The surface this binder covered was a largely helical face of a cyclic nucleotide-binding domain-containing protein from Eubacteriales, rich in phenylalanine, leucine and isoleucine and bordered by loops carrying acidic side chains. The binder was a 71-residue minibinder that laid two helices across it.

Target sequence: MLKLHHDDSLRYYIENYKINNMFDVNLNSHMELHCFNTNELIVLKNTTPNYLYFLVEGTAIKLENSFDTNNILKPSINNLNIIGSLEMFTQNKFEYSLRALDECIFIGIPISIIKDVAFKDPTFLSYFCKSFANFIYNNNLEISFFKKEKDAI

Starting binder: VPPTPRARRLYIRLLRALEQGARVLQEYLRGEEIPPREFEEAYRDLLRHVAELQAEAPRFRRRRRAAAARQ

Structure prediction before any mutation:
């Protein structure tokens, strides 16, 4: 893994992926570019995340995760591929490894900084509340409770 | 600048709701069978807190602006 602090490249990815839309606080000084070569392991099963990762370039694959319906990760502006969020909130270890299929670039924010600053940021917390609620809704459409709550949102 | 006591209590409840939501998602992704009531409770709790966060965001921005002005 290669850490880059080039302001121009980092700024481009932050703006292109609208990373700052999920924060009211300014965390730009804590954001890093992490570059991974083809076949490099990005995260390891049974380890605790040190960074919240956002995939901005390249293709990665989740290994040893037979229950996920989408093991291939590609950059997406509309649906950010965020690695480490579930583990951050549950304080659990990764249950999968992640491997670069080609050269990958992630924006990384240290989880220590997230816990210190963003856990008090209402926009950040709202993003994940909505993201988790949408995941639950999309995987349990048969519950009549969800159909009634549609009008309340 | 530290949050008000009210905001601190809100953030504690929110982080608990997020932890529970993430735990339910991790159980689902492991292939565990999740009772429908558990999904409903996690979903309802998360949505209730979205409204509180929308109301809190202006207060947070005011506190942040005030802290920046004192520097």
């Amino acid at each position: 893994m290669l850490k880059l602090h080039h302001d121009d490249s980092l700024r481009y990815y932050i703006e292109n992926y609208k990373i700052n839309n999920m924060f009211d606080v300014n965390l730009n000084s804590h954001m890093e570019l992490h570059c991974f070569n083809t076949n490099e392991l990005i995260v390891l099963k049974n380890t605790t995340p040190n960074y919240l990762y956002f995939l901005v370039e390249g293709t990665a694959i989740k290994l040893e995760n037979s229950f996920d319906t989408n093991n291939i990760l590609k950059p997406s502006i509309n649906n950010l591929n965020i690695i480490g969020s579930l583990e951050m909130f549950t304080q659990n270890k990764f249950e999968y490894s992640l491997r670069a299929l080609d050269e990958c670039i992630f924006i990384g924010i240290p989880i220590s900084i997230i816990k210190d600053v963003a856990f008090k940021d209402p926009t950040f917390l709202s993003y994940f509340c909505k993201s988790f609620a949408n995941f639950i809704y999309n995987n349990n459409l048969e519950i009549s409770f969800f159909k009634k709550e549609k009008d309340a949102i | 600048v530290p949050p008000t006591p009210r905001a601190r209590r809100l953030y504690i409840r929110l982080l608990r709701a997020l932890e529970q939501g993430a735990r339910v998602l991790q159980e689902y992704l492991r292939g565990e069978e999740i009772p429908p009531r558990e999904f409903e409770e996690a979903y309802r709790d998360l949505l209730r807190h979205v409204a509180e966060l929308q109301a809190e965001a202006p207060r947070f921005r005011r506190r942040r602006r005030a802290a920046a002005a004192r520097q």

The structures and every gain or loss in binding below came from computation, and none was checked by experiment.

At the start, the binder's first helix ran from the target's Lys120 past Phe89 and Phe132 to Glu95, while the second ran back from around Ile143 to Pro122 and Asp24. Each round made one swap in the best design so far, which I'll call the reference, and was judged against it.

Round 1 tried L25I, and the modelled interaction got much stronger. Leu25, in the first helix, had rested against the target's Leu86, Phe132 and Phe135. Isoleucine kept those partners and also reached Ile136, while the binder's Leu15 and Leu29 picked up the target's Phe89 and Asp68, respectively. Isoleucine is the same size as leucine but branches closer to the backbone, so the gain probably came from a better-fitting shape. This became the reference.

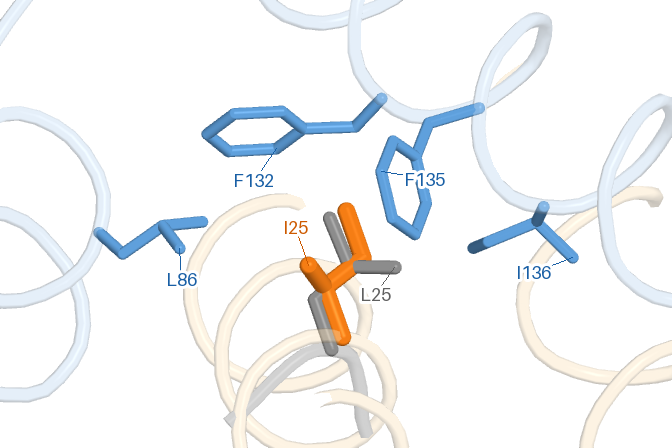
L25I among the target's Leu86, Phe132, Phe135 and Ile136, with the old side chain in gray, the new one in orange and target residues in blue. Throughout, dashed lines are the polar contacts of just the one model drawn; some don't hold up in repeat predictions, and the text doesn't count them.

In round 2, L46Y ranked far worse and was dropped. Both residues at this second-helix position lay against the target's Cys129, Phe132 and Ala133, so the partners alone did not explain the loss. A plausible reading is that a snug, nonpolar site had little room for a rigid ring and nothing to offer its hydroxyl.

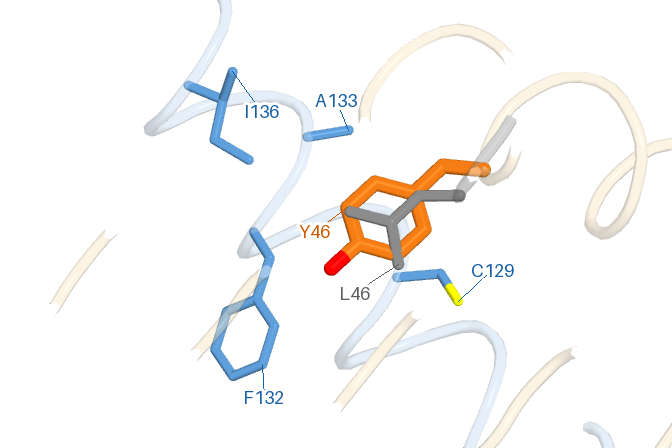
L46Y beside the target's Cys129, Phe132, Ala133 and Ile136.

L53F, in round 3, was predicted to diminish binding. Further along the second helix, Leu53 had touched the target's Pro122, Leu125 and Ser126, whereas phenylalanine met only Pro122. The binder's Phe60 also came away from the target's Asp24 and Val25, suggesting that the ring fitted poorly and nudged this end of the helix. Leucine stayed.

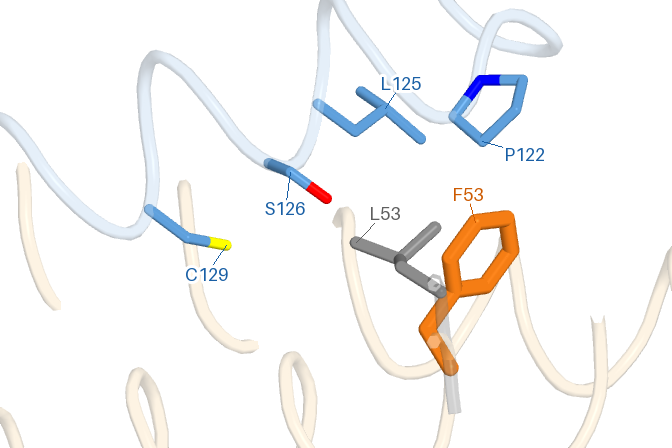
L53F with the target's Pro122, Leu125, Ser126 and Cys129.

Round 4 brought L18Q, which left the design much less likely to bind, by the model. Leu18 had projected from the first helix into a cluster formed by the target's Phe89, Phe128, Cys129 and Phe132. The glutamine variant could not be placed reliably on the target, so there were no new contacts to read. Burying an amide without hydrogen-bond partners is costly, which may have been the problem. The swap was discarded.

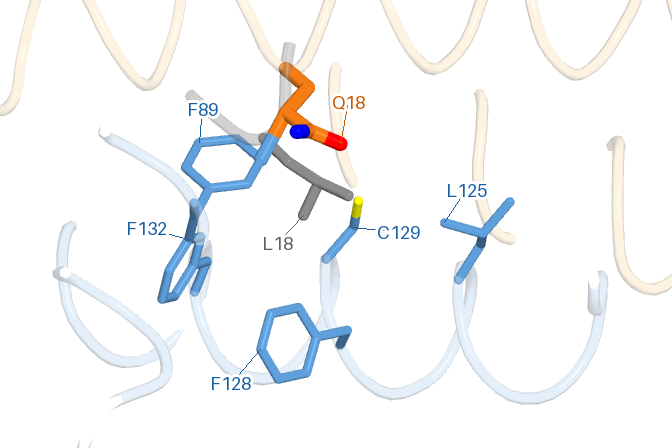
L18Q and the target's Phe89, Leu125, Phe128, Cys129 and Phe132.

With I25V in round 5, the modelled interaction got weaker. Valine still touched the target's Leu86 and Phe135 but fell short of Phe132 and Ile136. It shares isoleucine's branching and is one carbon smaller, so branching alone apparently was not enough, and the site needed reach as well. The reference kept Ile25.

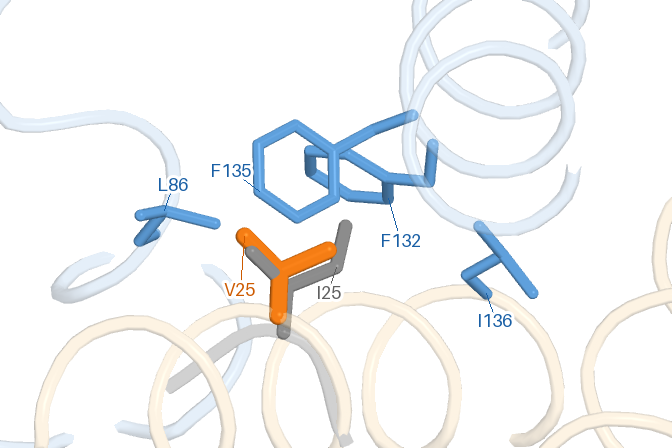
I25V among the target's Leu86, Phe132, Phe135 and Ile136.

Round 6 tested V50D, and it was predicted to boost binding. Val50, on the second helix, had contacted only the target's Lys130. Aspartate retained that contact, settled against Ser126 and Cys129, and hydrogen-bonded to Ser126. Other polar links appeared too: hydrogen bonds from the binder's Gln54 and Arg61 to the target's Ser126 and Thr123, respectively, and a salt bridge from the binder's Arg64 to Asp24. A spot flanked by serine and lysine seemed to suit a polar side chain, even with some packing lost elsewhere. Asp50 joined Ile25 in the reference.

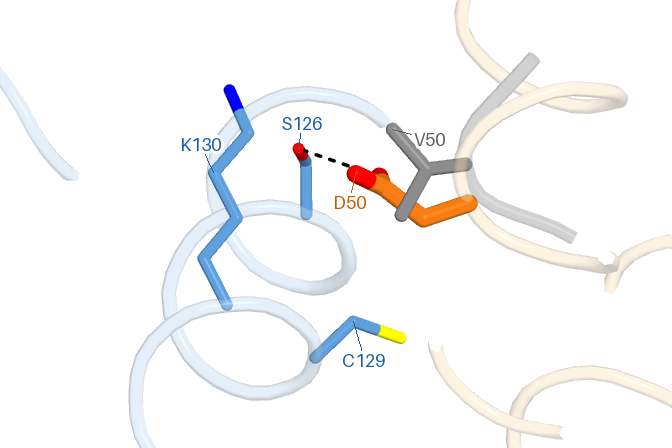
V50D next to the target's Ser126, Cys129 and Lys130.

In round 7, Y43L ranked about level with the reference and was not kept. Leucine took over the tyrosine's contacts with the target's Ala133 and Tyr137, implying that this second-helix position did not require an aromatic ring. The distant salt bridge between the binder's Arg64 and the target's Asp24 disappeared without evident cost.

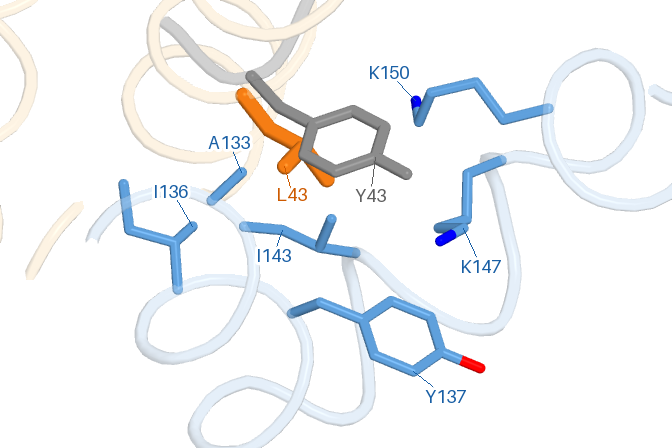
Y43L with nearby target residues, including Ala133, Ile136, Tyr137 and Ile143.

L53T, the swap in round 8, made little difference to predicted binding. Leu53 now lay against the target's Pro122 and Ser126, and threonine only grazed Pro122. Meanwhile the binder's Leu14 and Leu18 gained the target's Cys129 and Leu125, respectively, perhaps compensating. Taken with L53F, this suggested that the position tolerated a smaller residue more readily than a larger one. The reference was unchanged.

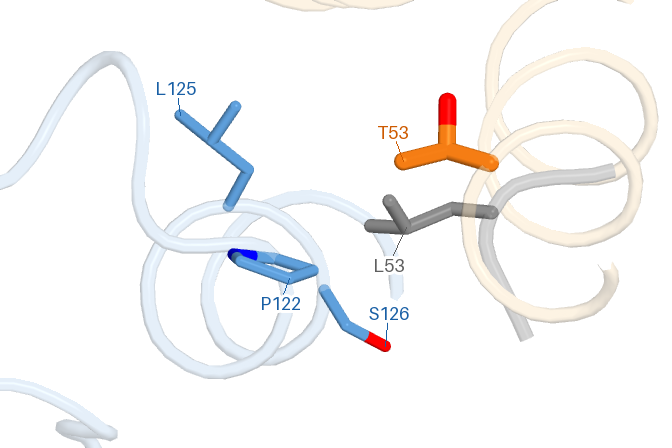
L53T beside the target's Pro122, Leu125 and Ser126.

Round 9 made the swap D50N, and the modelled interaction held steady. Asparagine preserved the hydrogen bond to the target's Ser126 and the packing against Ser126 and Cys129, although it lost Lys130. Since a neutral amide did about as well as the acid, the advantage over valine more likely came from hydrogen bonding than from charge. Asp50 remained.

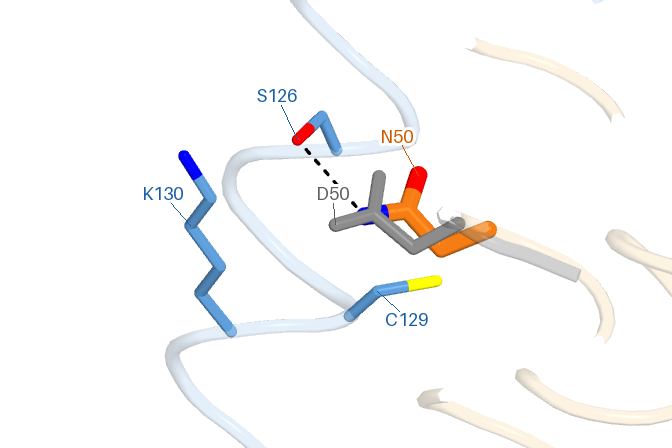
D50N next to the target's Ser126, Cys129 and Lys130.

After E40D in round 10, the design was about as likely to bind as before, by the model. In the reference, Glu40 on the second helix had no lasting contact with the target, and neither did the shorter aspartate. With the charge conserved there was presumably little to gain or lose, and glutamate stayed.

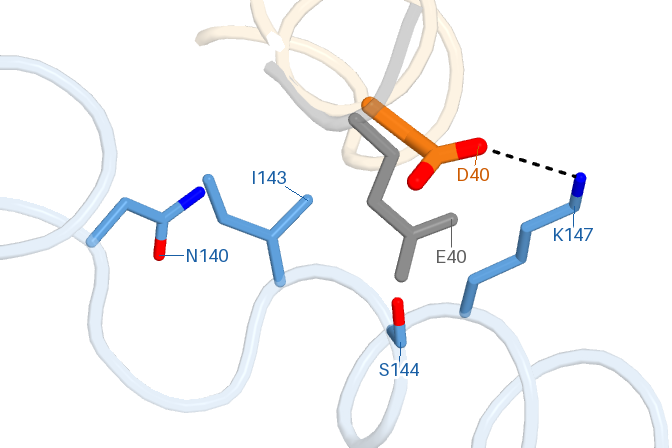
E40D and the target's Asn140, Ile143, Ser144 and Lys147.

Round 11 tried Y43S, with no appreciable change in rank. Serine gave up the ring's packing against the target's Ala133 and Tyr137, but it hydrogen-bonded to the backbone of Ala133 and touched Ile136. Aromatic, aliphatic and small polar residues had now fared alike here, which marked the position as permissive. Tyr43 was retained.

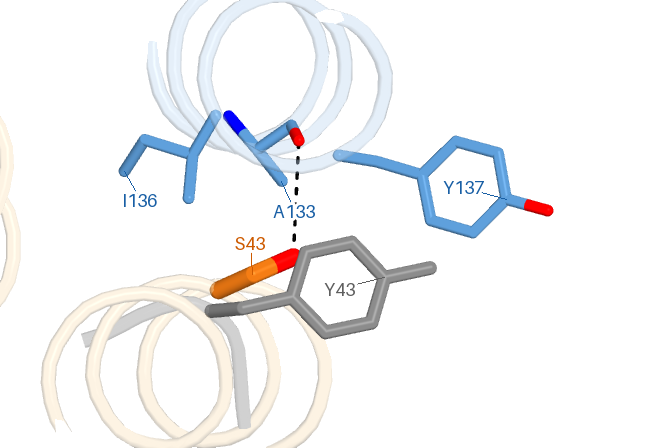
Y43S beside the target's Ala133, Ile136 and Tyr137.

In round 12, L14A ranked better. Leu14, in the first helix, had leaned on the target's Leu125, which alanine hardly reached. Instead the binder's Leu18 gained Leu125, and its Tyr11 and Tyr43 gained the target's Pro122 and Phe146, respectively. There were losses too, including some of the binder's packing at Asp50 and its Gln54 hydrogen bond to the target's Ser126. Removing bulk may have let neighbouring residues seat more closely, though the contacts did not settle the cause. Ala14 was carried forward with Ile25 and Asp50.

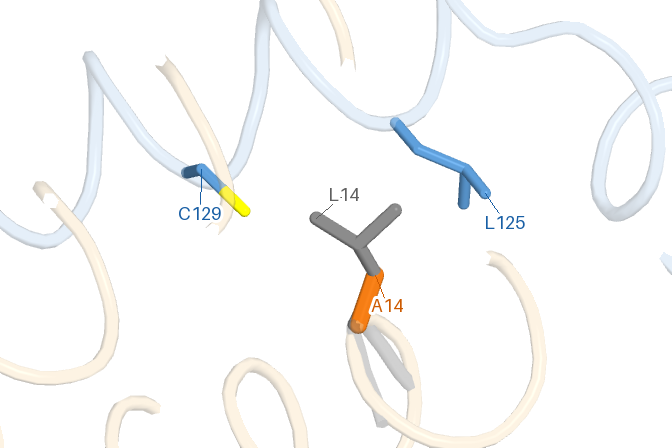
L14A with the target's Leu125 and Cys129.

L29Y, in round 13, left predicted binding essentially where it was. Near the end of the first helix, Leu29 had touched the target's Asp68 and Phe135, and tyrosine added Leu86. There appeared to be room for a ring at this edge of the interface, but the extra contact brought no clear benefit and the swap was not adopted.

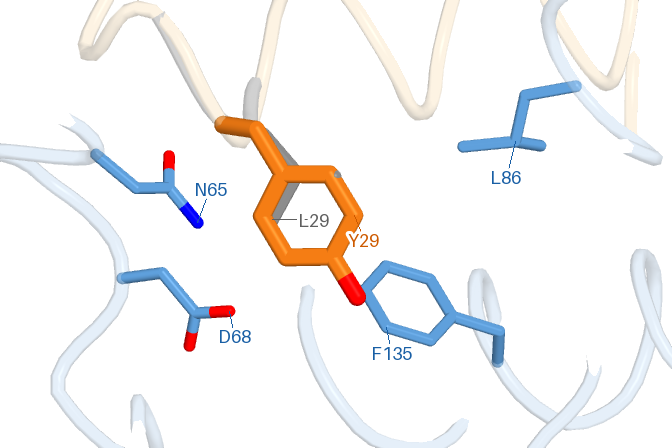
L29Y among the target's Asn65, Asp68, Leu86 and Phe135.

Round 14 tested A22L, and the modelled interaction was neither clearly stronger nor weaker. Ala22, in the first helix, had sat against the target's Leu86 and Phe132, and leucine extended to Phe89 and Thr90 as well. However, the binder's Ile25 lost Leu86, its Leu18 lost Leu125, and its Gln26 lost the hydrogen bond to Thr90. The larger side chain seemed to gain ground at its neighbours' expense. Alanine stayed.

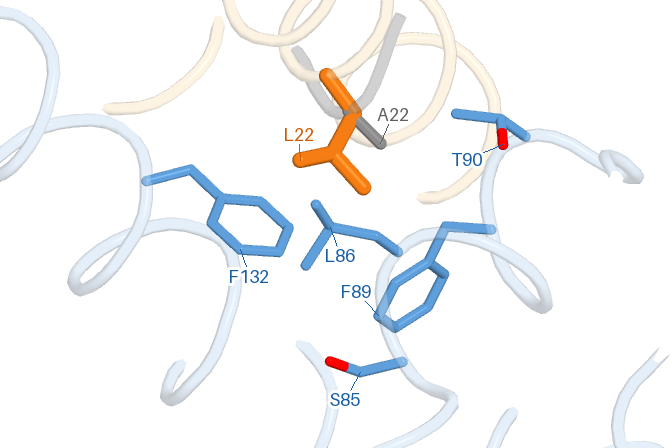
A22L with the target's Ser85, Leu86, Phe89, Thr90 and Phe132.

In round 15, P36A ranked much the same as the reference. Pro36, at the start of the second helix, had touched Glu142 in a target loop, and alanine touched the adjacent Ile143 instead. This looked like an even trade of peripheral contacts, with no sign that proline's rigidity was essential. Proline was kept.

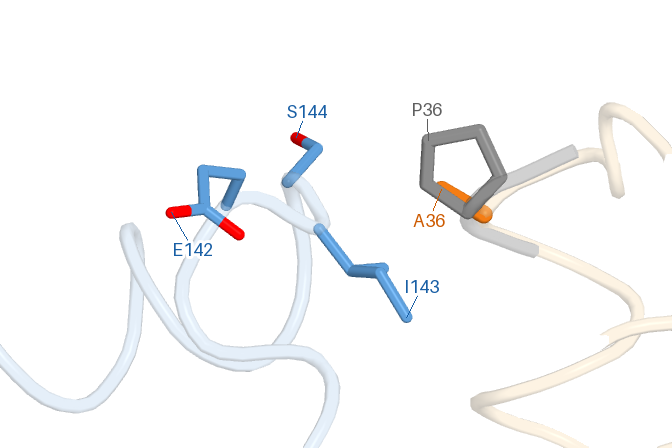
P36A near the target's Glu142, Ile143 and Ser144.

Round 16 tried P36K, which had no clear effect on predicted binding. Lysine lost the proline's contact with the target's Glu142 and found no stable partner, despite carrying the opposite charge. A flexible, exposed lysine is often well satisfied by water, which could explain why no salt bridge formed. The reference stood.

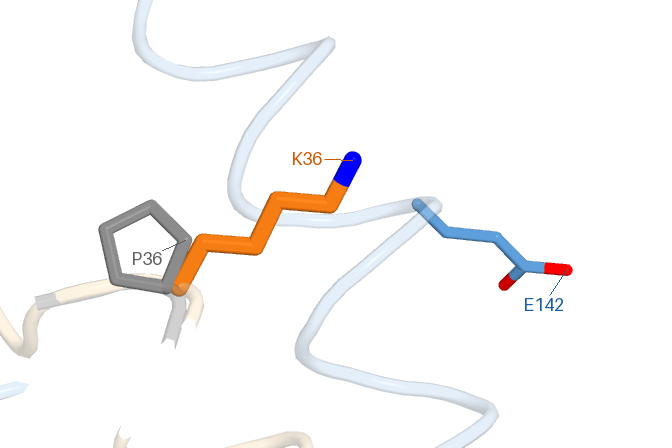
P36K and the target's Glu142.

The best design overall was the reference from round 12, L14A+L25I+V50D. It ranked far better than the start, and its interface was predicted with confidence.

Final binder: VPPTPRARRLYIRALRALEQGARVIQEYLRGEEIPPREFEEAYRDLLRHDAELQAEAPRFRRRRRAAAARQ

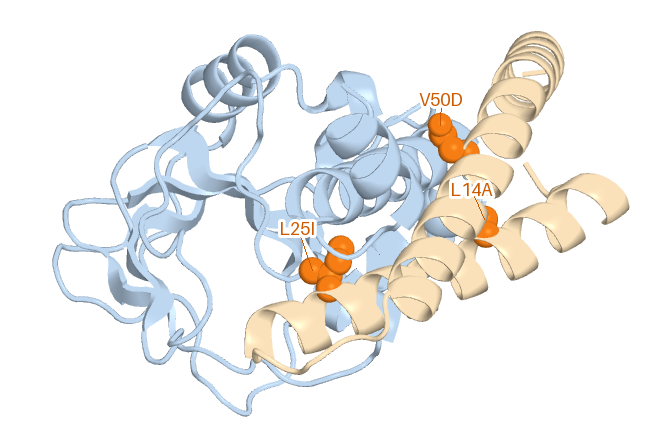
The whole final complex, with the target in pale blue, the binder in pale orange and the side chains changed by L14A+L25I+V50D as orange spheres.

For this target, the predictions favored a closely fitted aliphatic core around its Phe132. On the binder that meant Leu18 in the phenylalanine-rich cluster, Leu46 against the target's Cys129 and Ala133, and isoleucine at position 25, where it outranked both leucine and valine. Beside that core they favored a small residue at position 14 and a hydrogen-bonding one at position 50, either aspartate or asparagine, facing the target's Ser126.

The best design also held polar links from the binder's Tyr11 to the target's Lys120 backbone, from Gln26 to Thr90 and Asn92, from Tyr28 to Asn139, from Arg30 to Glu95, and from Arg61 and Arg64 to Asp24. Those binder positions were never swapped, so their individual worth remained untested. Positions 22, 29, 36, 40 and 43 accepted the alternatives tried without improving, and touching more of the target was not enough in itself. What the predictions argued against was a polar residue such as glutamine at position 18, a shortened side chain at position 25, and aromatic bulk at positions 46 and 53.